The site on this target, a Gcp-like domain-containing protein from Katanobacteria, poses a problem of mixed chemistry. Its helices display aliphatic and aromatic side chains among threonines, serines and charged residues. A binder has to cover the greasy surface while accommodating polar groups that would otherwise sit comfortably in water.

The target's sequence is: MSMKQHERSQYTVLIDSRQRVNKIVQLRLDGNVVDKLSGDIDIVVSLKFLLDKNGLTVSDISQFSAVSGEGSFTGIRVGHTIASVLNWVNGADPYNINPLKYFREPNIQIS

The starting design is a 72-residue minibinder: DDDDDDDDEEELYELLRAARGIIKLFVGYDEETIRKVLEFFVFIAAQFFPSPDERKLFIKELKKLGVYIIAQ

Folding the sequences together gives this model.
Amino acid sequence: MSMKQHERSQYTVLIDSRQRVNKIVQLRLDGNVVDKLSGDIDIVVSLKFLLDKNGLTVSDISQFSAVSGEGSFTGIRVGHTIASVLNWVNGADPYNINPLKYFREPNIQIS
Amino acid sequence: DDDDDDDDEEELYELLRAARGIIKLFVGYDEETIRKVLEFFVFIAAQFFPSPDERKLFIKELKKLGVYIIAQ
Repeated sequence: MSMKQHERSQYTVLIDSRQRVNKIVQLRLDGNVVDKLSGDIDIVVSLKFLLDKNGLTVSDISQFSAVSGEGSFTGIRVGHTIASVLNWVNGADPYNINPLKYFREPNIQIS
Repeated sequence: DDDDDDDDEEELYELLRAARGIIKLFVGYDEETIRKVLEFFVFIAAQFFPSPDERKLFIKELKKLGVYIIAQ
């Protein structure tokens, strides 16, 4: 039904948080990096800055992705989590977190 | 001091920082969107922190963030 989206220019975001003091947030258009921030940065703060600078909102991003591989275990997991939640808010399937299809009230036996 | 606790504290704080940032992105949005974000992070706590102590701490801090949003 939405085949025409394949013909449009699409914004995407890539998050690389494998290295704690050299995290990267890239804004891409049709796969080409058009803006980015890197360094000892906060991923979400940097993402908001990039979107605002480019006149975009979260809903303008077709897909958020995160880099896997060697590096900071915590950094990689947090990066994937950020990408997944933003994709889910935009109505796309969360990356690698399909168990979220058990959408229940936030009452997991904790505390 | 506990060597393992330093790594756990970093993971907890990094995930909480991400949660705060995401929630701030959606300030002013409808309650359903904000609730989806909070539910996502509650679910993730079970996956990130198999230790009950770490989960309790994360959920406690997440509740503080969601006091305006999570249904009472």

All structures and outcomes here come from computation, and no affinity has been measured. Each candidate adds one or more replacements to the template, the best design up to that point, and is compared with it.

## Candidate 1

Problem: Which better describes p.Phe40Leu, in the binder's second helix: a stronger predicted binder than the template, or a weaker one?

Solution: A weaker one. The binder's Phe40 lies against the target's Ser84, Val85, Trp88 and Ile97, whereas leucine keeps only Trp88. The binder also moves, parting its Glu14 from target Thr74 and its Ile22 from target Leu86. Leucine is hydrophobic too, but probably cannot span the patch that the flat ring covers. Phe40 stays.

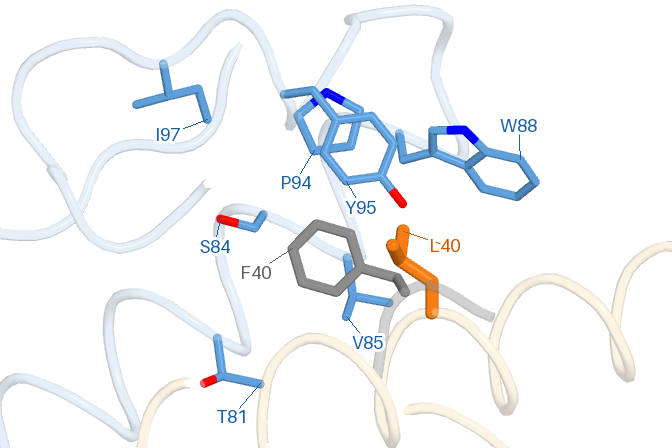
The p.Phe40Leu replacement near target Ser84, Val85, Trp88 and Ile97, with the old side chain gray, the new one orange and target residues blue. Dashes in these pictures mark polar contacts in a single prediction; the discussion ignores those that don't recur across predictions.

## Candidate 2

Problem: Is p.Leu15Glu + p.Lys36Arg, with a replacement in each of the first two helices, predicted to hold the target more tightly?

Solution: Seemingly not; its modelled grip loosens greatly. In the template, Leu15 rests on target Thr81, while Lys36 lies against target Trp88 and hydrogen-bonds to its backbone. The candidate yields no reliable arrangement, so its contacts are unknown. Burying a charged glutamate in place of leucine could be costly, but the arginine may share the blame. Neither is kept.

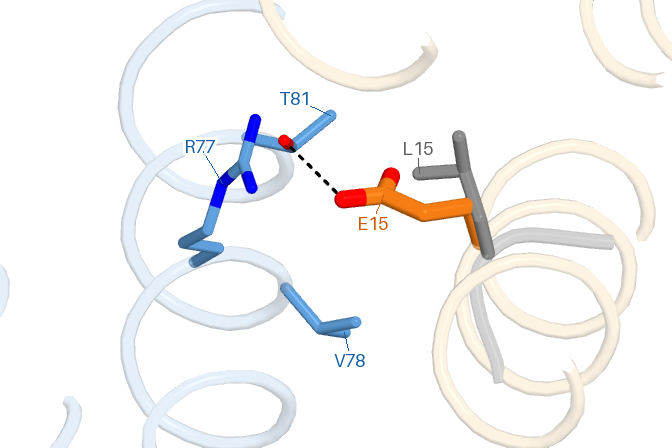
The p.Leu15Glu replacement beside target Arg77, Val78 and Thr81.

## Candidate 3

Problem: Tell me whether p.Glu14Trp, in the first helix, affects predicted binding.

Solution: It seems to: binding weakens sharply. The binder's Glu14 forms a salt bridge with target Lys23 and touches Thr74. With tryptophan, the binder cannot be placed with confidence. The indole gives up the charge pairing and may be too bulky for this polar spot, though that remains an inference. The template stands.

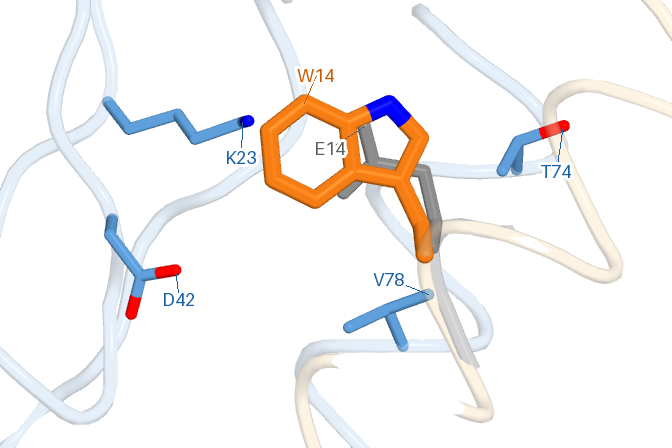
The p.Glu14Trp replacement with target Lys23, Asp42, Thr74 and Val78.

## Candidate 4

Problem: I only have budget for candidates expected to improve binding. Does p.Glu11Leu, in the first helix, qualify?

Solution: It qualifies; predicted binding goes up. The binder's Glu11 touches target Thr74 and forms a salt bridge with Arg77, and leucine nestles against both. Binder Leu15 gains target Val78, while binder Ile22 trades target Val85 and Leu86 for Ile82. A backbone hydrogen bond from binder Phe48 to target Arg77 disappears.

Threonine's methyl group and arginine's carbon chain both offer nonpolar surface, and covering it plausibly pays better than an exposed ion pair. This candidate becomes the template.

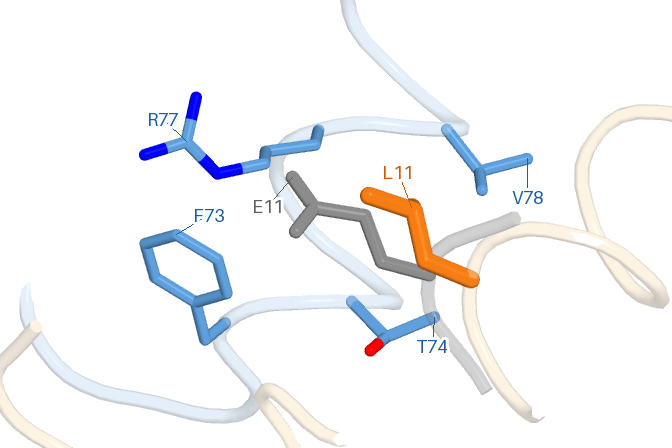
The p.Glu11Leu replacement among target Phe73, Thr74, Arg77 and Val78.

## Candidate 5

Problem: What's the verdict on p.Asp6Ile + p.Phe40Leu, in the N-terminal loop and second helix?

Solution: Unfavorable, with weaker predicted binding. Binder residue 6 touches target Phe73 as either side chain. Leu40 keeps target Trp88 and reaches Pro94, but abandons Ser84 and Val85. As the binder repositions, its Lys36 leaves target Trp88 and its Phe26 leaves Val58. Candidate 1 makes the missing ring the likelier cause, although the isoleucine's effect is not isolated. Both are dropped.

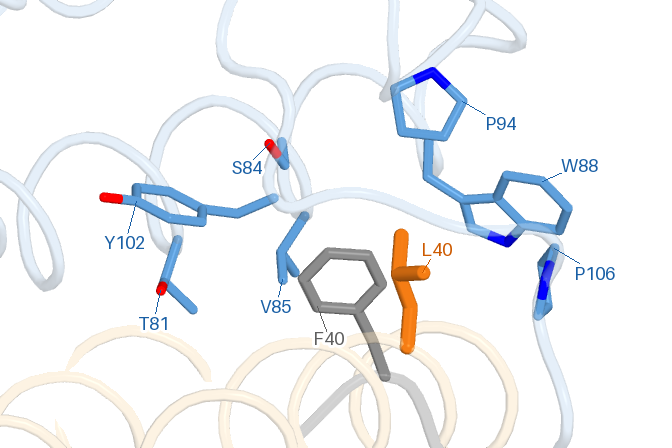
The p.Phe40Leu replacement near target Ser84, Val85, Trp88 and Pro94.

## Candidate 6

Problem: Is p.Asp5Glu + p.Phe26Leu, in the N-terminal loop and first helix, a stronger predicted binder than the template, or a weaker one?

Solution: Neither; it comes out about equal. The binder's Asp5 hydrogen-bonds to target Ser72 and, through a backbone bond, to Thr74; glutamate merely brushes Arg20. Leu26 retains target Val58 and Val89 but loses Leu86. Neighboring binder Leu25 picks up Val58 and Leu86, and binder Thr33 reaches Val89, perhaps compensating for the smaller side chain. The template is unchanged.

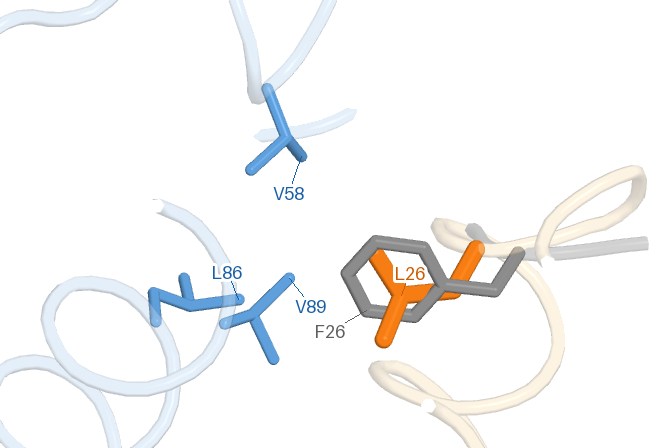
The p.Phe26Leu replacement facing target Val58, Leu86 and Val89.

## Candidate 7

Problem: Does p.Glu39Arg + p.Val42Arg, both in the second helix, tighten the modelled grip?

Solution: Seemingly not; the grip stays similar. Binder residue 39 only grazes target Trp88 with either charge, and residue 42 finds no lasting partner before or after. The added positive charge probably stays largely in solvent. Neither replacement is adopted.

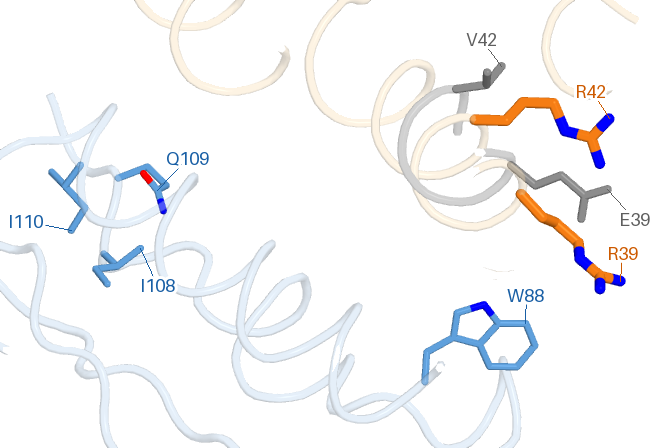
The p.Glu39Arg + p.Val42Arg replacements with target Trp88, Ile108, Gln109 and Ile110.

## Candidate 8

Problem: Tell me whether p.Phe26His + p.Phe41Tyr, in the first and second helices, changes predicted binding.

Solution: It doesn't appear to. His26 keeps target Val89 but gives up Val58 and Leu86, while Tyr41 covers target Thr81 and Val85 as phenylalanine does. The binder settles differently: its Ile22 and Leu25 reach target Leu86 and Val58 respectively, its Val37 moves from Val85 to Val89, and its Lys36 loses the hydrogen bond to Trp88. Neighbors again seem to cover what residue 26 vacates. The template stays.

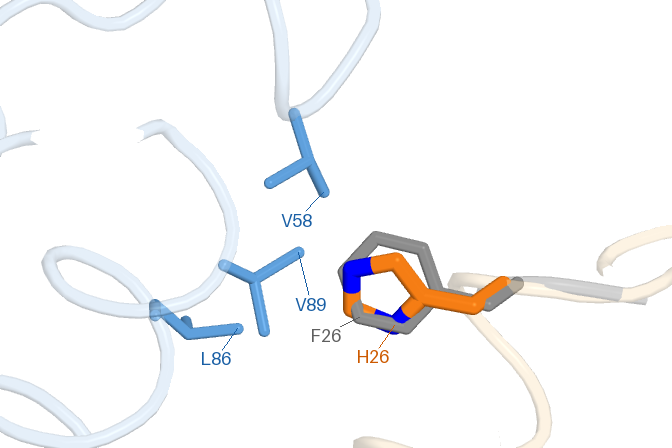
The p.Phe26His replacement beside target Val58, Leu86 and Val89.

## Candidate 9

Problem: My budget covers only predicted improvements. Does p.Glu14Tyr + p.Ile22Met, both in the first helix, qualify?

Solution: It doesn't; predicted binding goes down. The binder's Glu14 sits against target Thr74, whereas tyrosine only skims Lys23, Thr74 and Val78. Met22 keeps isoleucine's target partners, Val44 and Ile82, and adds Val85 and Leu86. The binder shifts, and its Lys36 hydrogen bond to target Trp88 breaks. Broader contact is thus no guarantee of a gain. Candidate 3 casts suspicion on an aromatic at position 14, but methionine could also contribute. Both are discarded.

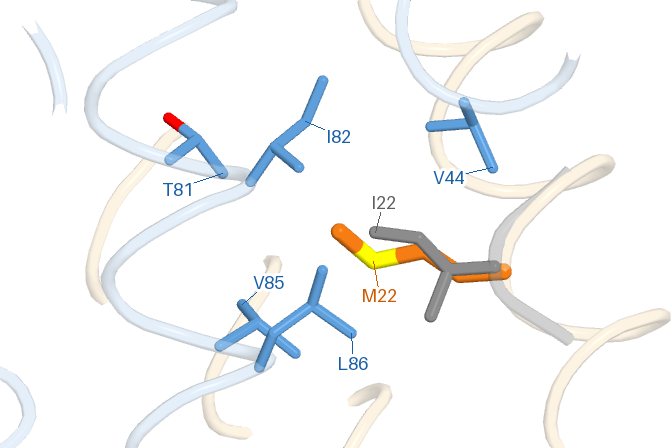
The p.Ile22Met replacement among target Val44, Ile82, Val85 and Leu86.

## Candidate 10

Problem: What's the verdict on p.Asp5Asn, in the N-terminal loop?

Solution: Neutral. Predicted binding is essentially unchanged. The uncharged asparagine has no persistent partner, so the hydrogen bonds to target Ser72 and Thr74 vanish. Such bonds on a presumably flexible loop may be worth little more than bonds to water. Asp5 remains.

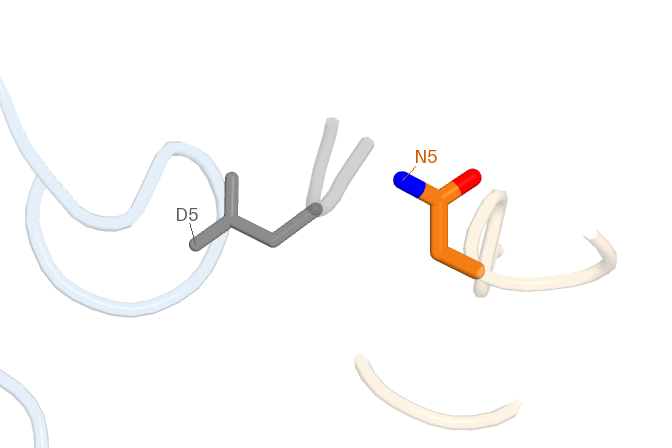
The p.Asp5Asn replacement, with the old binder overlaid on the new pose and no target residue close enough to draw.

## Candidate 11

Problem: Which better describes p.Asp5Asn + p.Gly21Val, in the loop and first helix: stronger predicted binding, or weaker?

Solution: Weaker. Asn5 again lets go of target Ser72 and Thr74. The binder's Gly21 scarcely meets target Val44, and valine presses against it. The binder moves, costing its Lys36 the hydrogen bond to target Trp88 and its Val37 the contact with Val85. Since p.Asp5Asn alone is neutral, valine is the probable cause, perhaps wedging apart surfaces that glycine lets approach. Neither is carried forward.

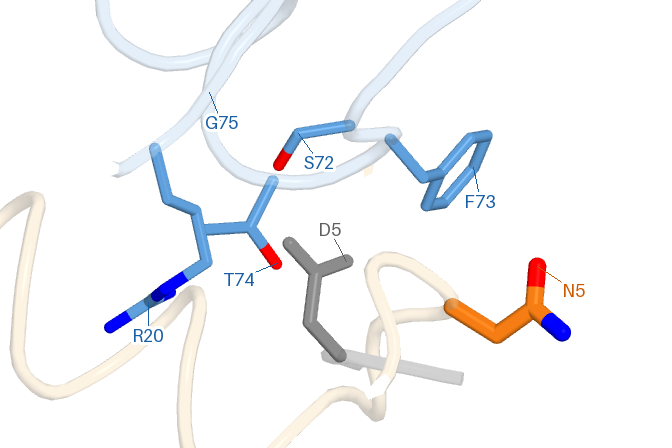
The p.Asp5Asn replacement with target Arg20, Ser72, Phe73 and Thr74.

## Candidate 12

Problem: Is p.Phe43Lys, in the second helix, expected to hold the target more tightly?

Solution: Seemingly not; the predicted hold is much the same. The binder's Phe43 touches target Pro99 and Leu100 in the starting design, but has no consistent partner in the current template. Lysine just brushes target Tyr95, so there is apparently little to lose or gain. The template stands.

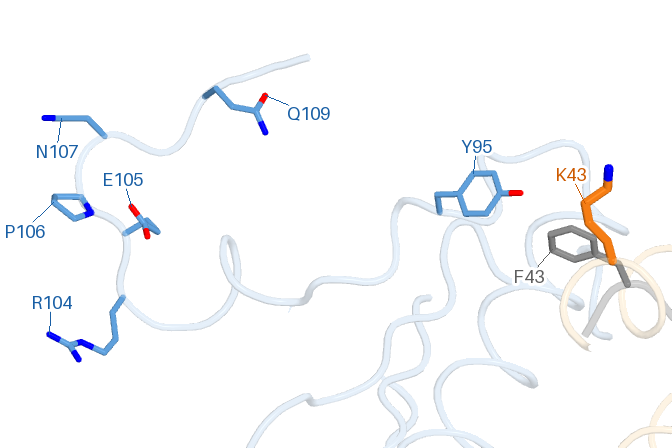
The p.Phe43Lys replacement near target Tyr95, Arg104, Glu105 and Pro106.

## Candidate 13

Problem: Tell me whether p.Phe43Ile, at that same position, affects modelled binding.

Solution: It doesn't appear to. Isoleucine, like phenylalanine, stays clear of regular contact. Binder Lys36 gains a backbone hydrogen bond with target Trp88, and binder Phe40 reaches Pro94, without evident benefit. Aromatic, charged and branched side chains all fare alike here, suggesting a peripheral position. Phe43 stays.

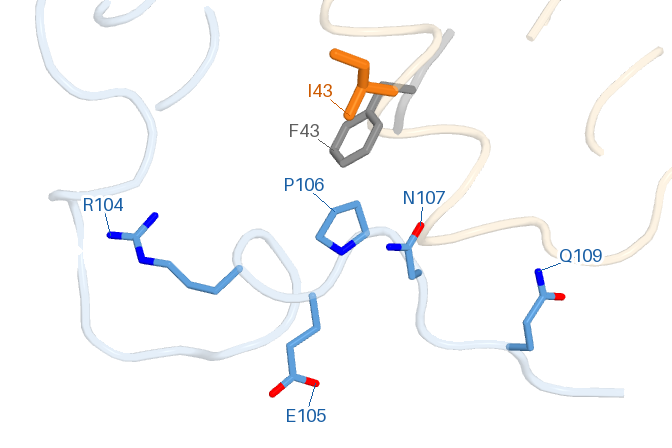
The p.Phe43Ile replacement with target Arg104, Glu105, Pro106 and Asn107.

## Candidate 14

Problem: I can only pay for candidates predicted to bind better. Does p.Asp3Glu, near the N-terminus, qualify?

Solution: It doesn't; predicted binding is flat. Neither acid engages the target steadily, and an extra methylene with the same charge presumably changes little in solvent. The replacement is not kept.

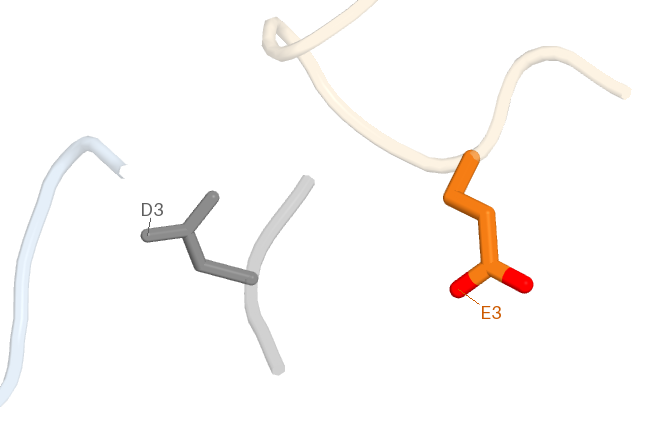
The p.Asp3Glu replacement, with the old binder superposed on the new pose and no target residue within drawing range.

## Candidate 15

Problem: What's the verdict on p.Asp5Glu + p.Arg55Lys, in the N-terminal loop and third helix?

Solution: Neutral, with about the same predicted binding. Glu5 forfeits the bonds to target Ser72 and Thr74, which again look dispensable. Binder residue 55 keeps its positive charge and has no stable target contact in either form. The template carries on.

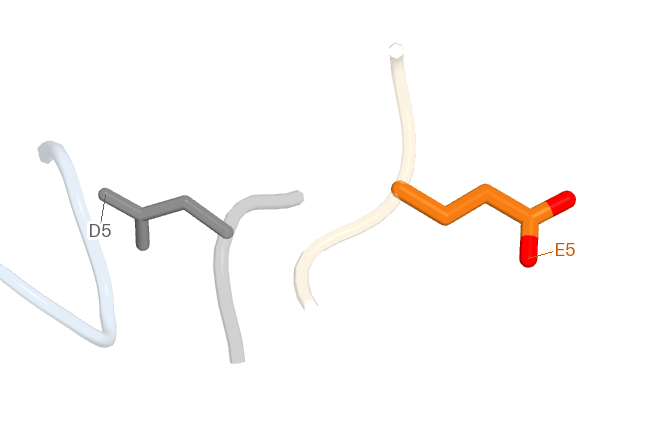
The p.Asp5Glu replacement, with the old binder laid over the new pose and no target residue near enough to show.

## Candidate 16

Problem: Is p.Val37Ile + p.Pro50Glu, in the second helix and the loop after it, a stronger predicted binder than the template, or a weaker one?

Solution: A far stronger one. The binder's Val37 touches target Val85, while the longer isoleucine meets Val89 instead. Residue 50 has no steady target partner either way. The binder reseats: its Leu25 gains target Leu86, its Phe40 exchanges Ser84 for Pro94, its Ile44 takes up Ser84, and its Lys36 loses the hydrogen bond to Trp88.

Isoleucine may fill the hydrophobic surface better, while removing proline may relax the loop. Neither is tested alone, so the credit belongs to the pair, and both enter the template.

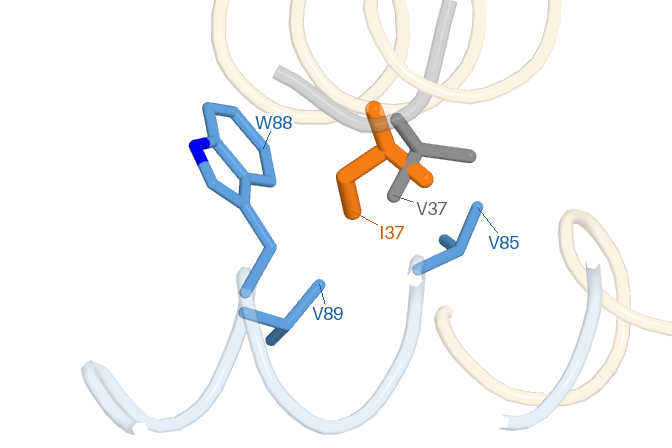
The p.Val37Ile replacement beside target Val85, Trp88 and Val89.

## Candidate 17

Problem: Does p.Leu15Phe + p.Phe41Ile, in the first and second helices, hold on more tightly in the model?

Solution: Seemingly not; its predicted grip is far looser. Phe15 keeps leucine's target partners, Val78 and Thr81, and adds Arg77. Ile41 keeps target Val85 but loses Thr81. Farther away, binder Ile22, Phe26 and Phe48 separate from target Val44, Val58 and His80 respectively. Moving bulk from one helix to the other may spoil their joint fit around Thr81, though the two effects cannot be separated. The template stays.

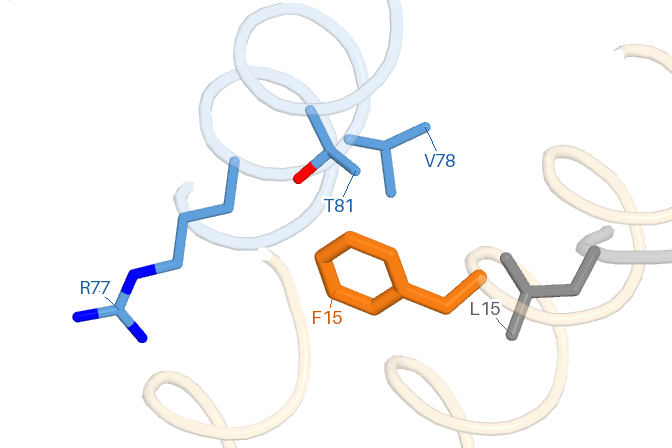
The p.Leu15Phe replacement against target Arg77, Val78 and Thr81.

## What the target asks of a binder

The best design is candidate 16, which carries p.Glu11Leu + p.Val37Ile + p.Pro50Glu. It has a confidently modelled interface and is predicted to bind far better than the start.

Its sequence is: DDDDDDDDEELLYELLRAARGIIKLFVGYDEETIRKILEFFVFIAAQFFESPDERKLFIKELKKLGVYIIAQ

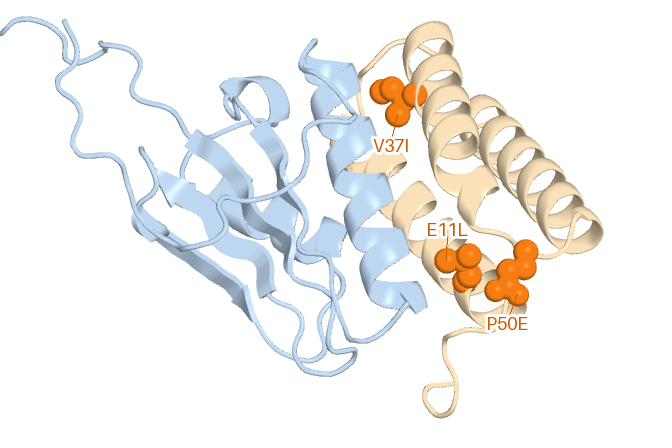
The final complex, with the target pale blue, the binder pale orange and side chains that differ from the start as orange spheres.

The predictions favor a largely hydrophobic face on two binder helices. On the first, they favor leucine at 11 over the target's Thr74 and Arg77, with Leu15 retained against Val78 and Thr81. Binder Ala18, Ile22, Leu25 and Phe26 continue this face across target Ile82, Val44, Val58, Leu86 and Val89, and position 26 tolerates smaller side chains in the combinations tried.

On the second helix, they favor phenylalanine at 40 against target Val85 and Trp88, and isoleucine at 37 against Val89 together with glutamate at 50. An aromatic ring at 41 covers target Thr81 and Val85. Binder Ile44 and Phe48, never varied, extend the interface to target Ser84, Tyr95, Arg77 and His80.

The predictions argue against aromatics in place of binder Glu14, valine in place of Gly21 and leucine in place of Phe40. Leu15 is safest left alone, although it is only ever changed in pairs. The replacements tried at binder positions 3, 5, 39, 42, 43 and 55 offer little. Overall, the modelled gains come with well-fitted nonpolar packing, even at the cost of a salt bridge or hydrogen bond.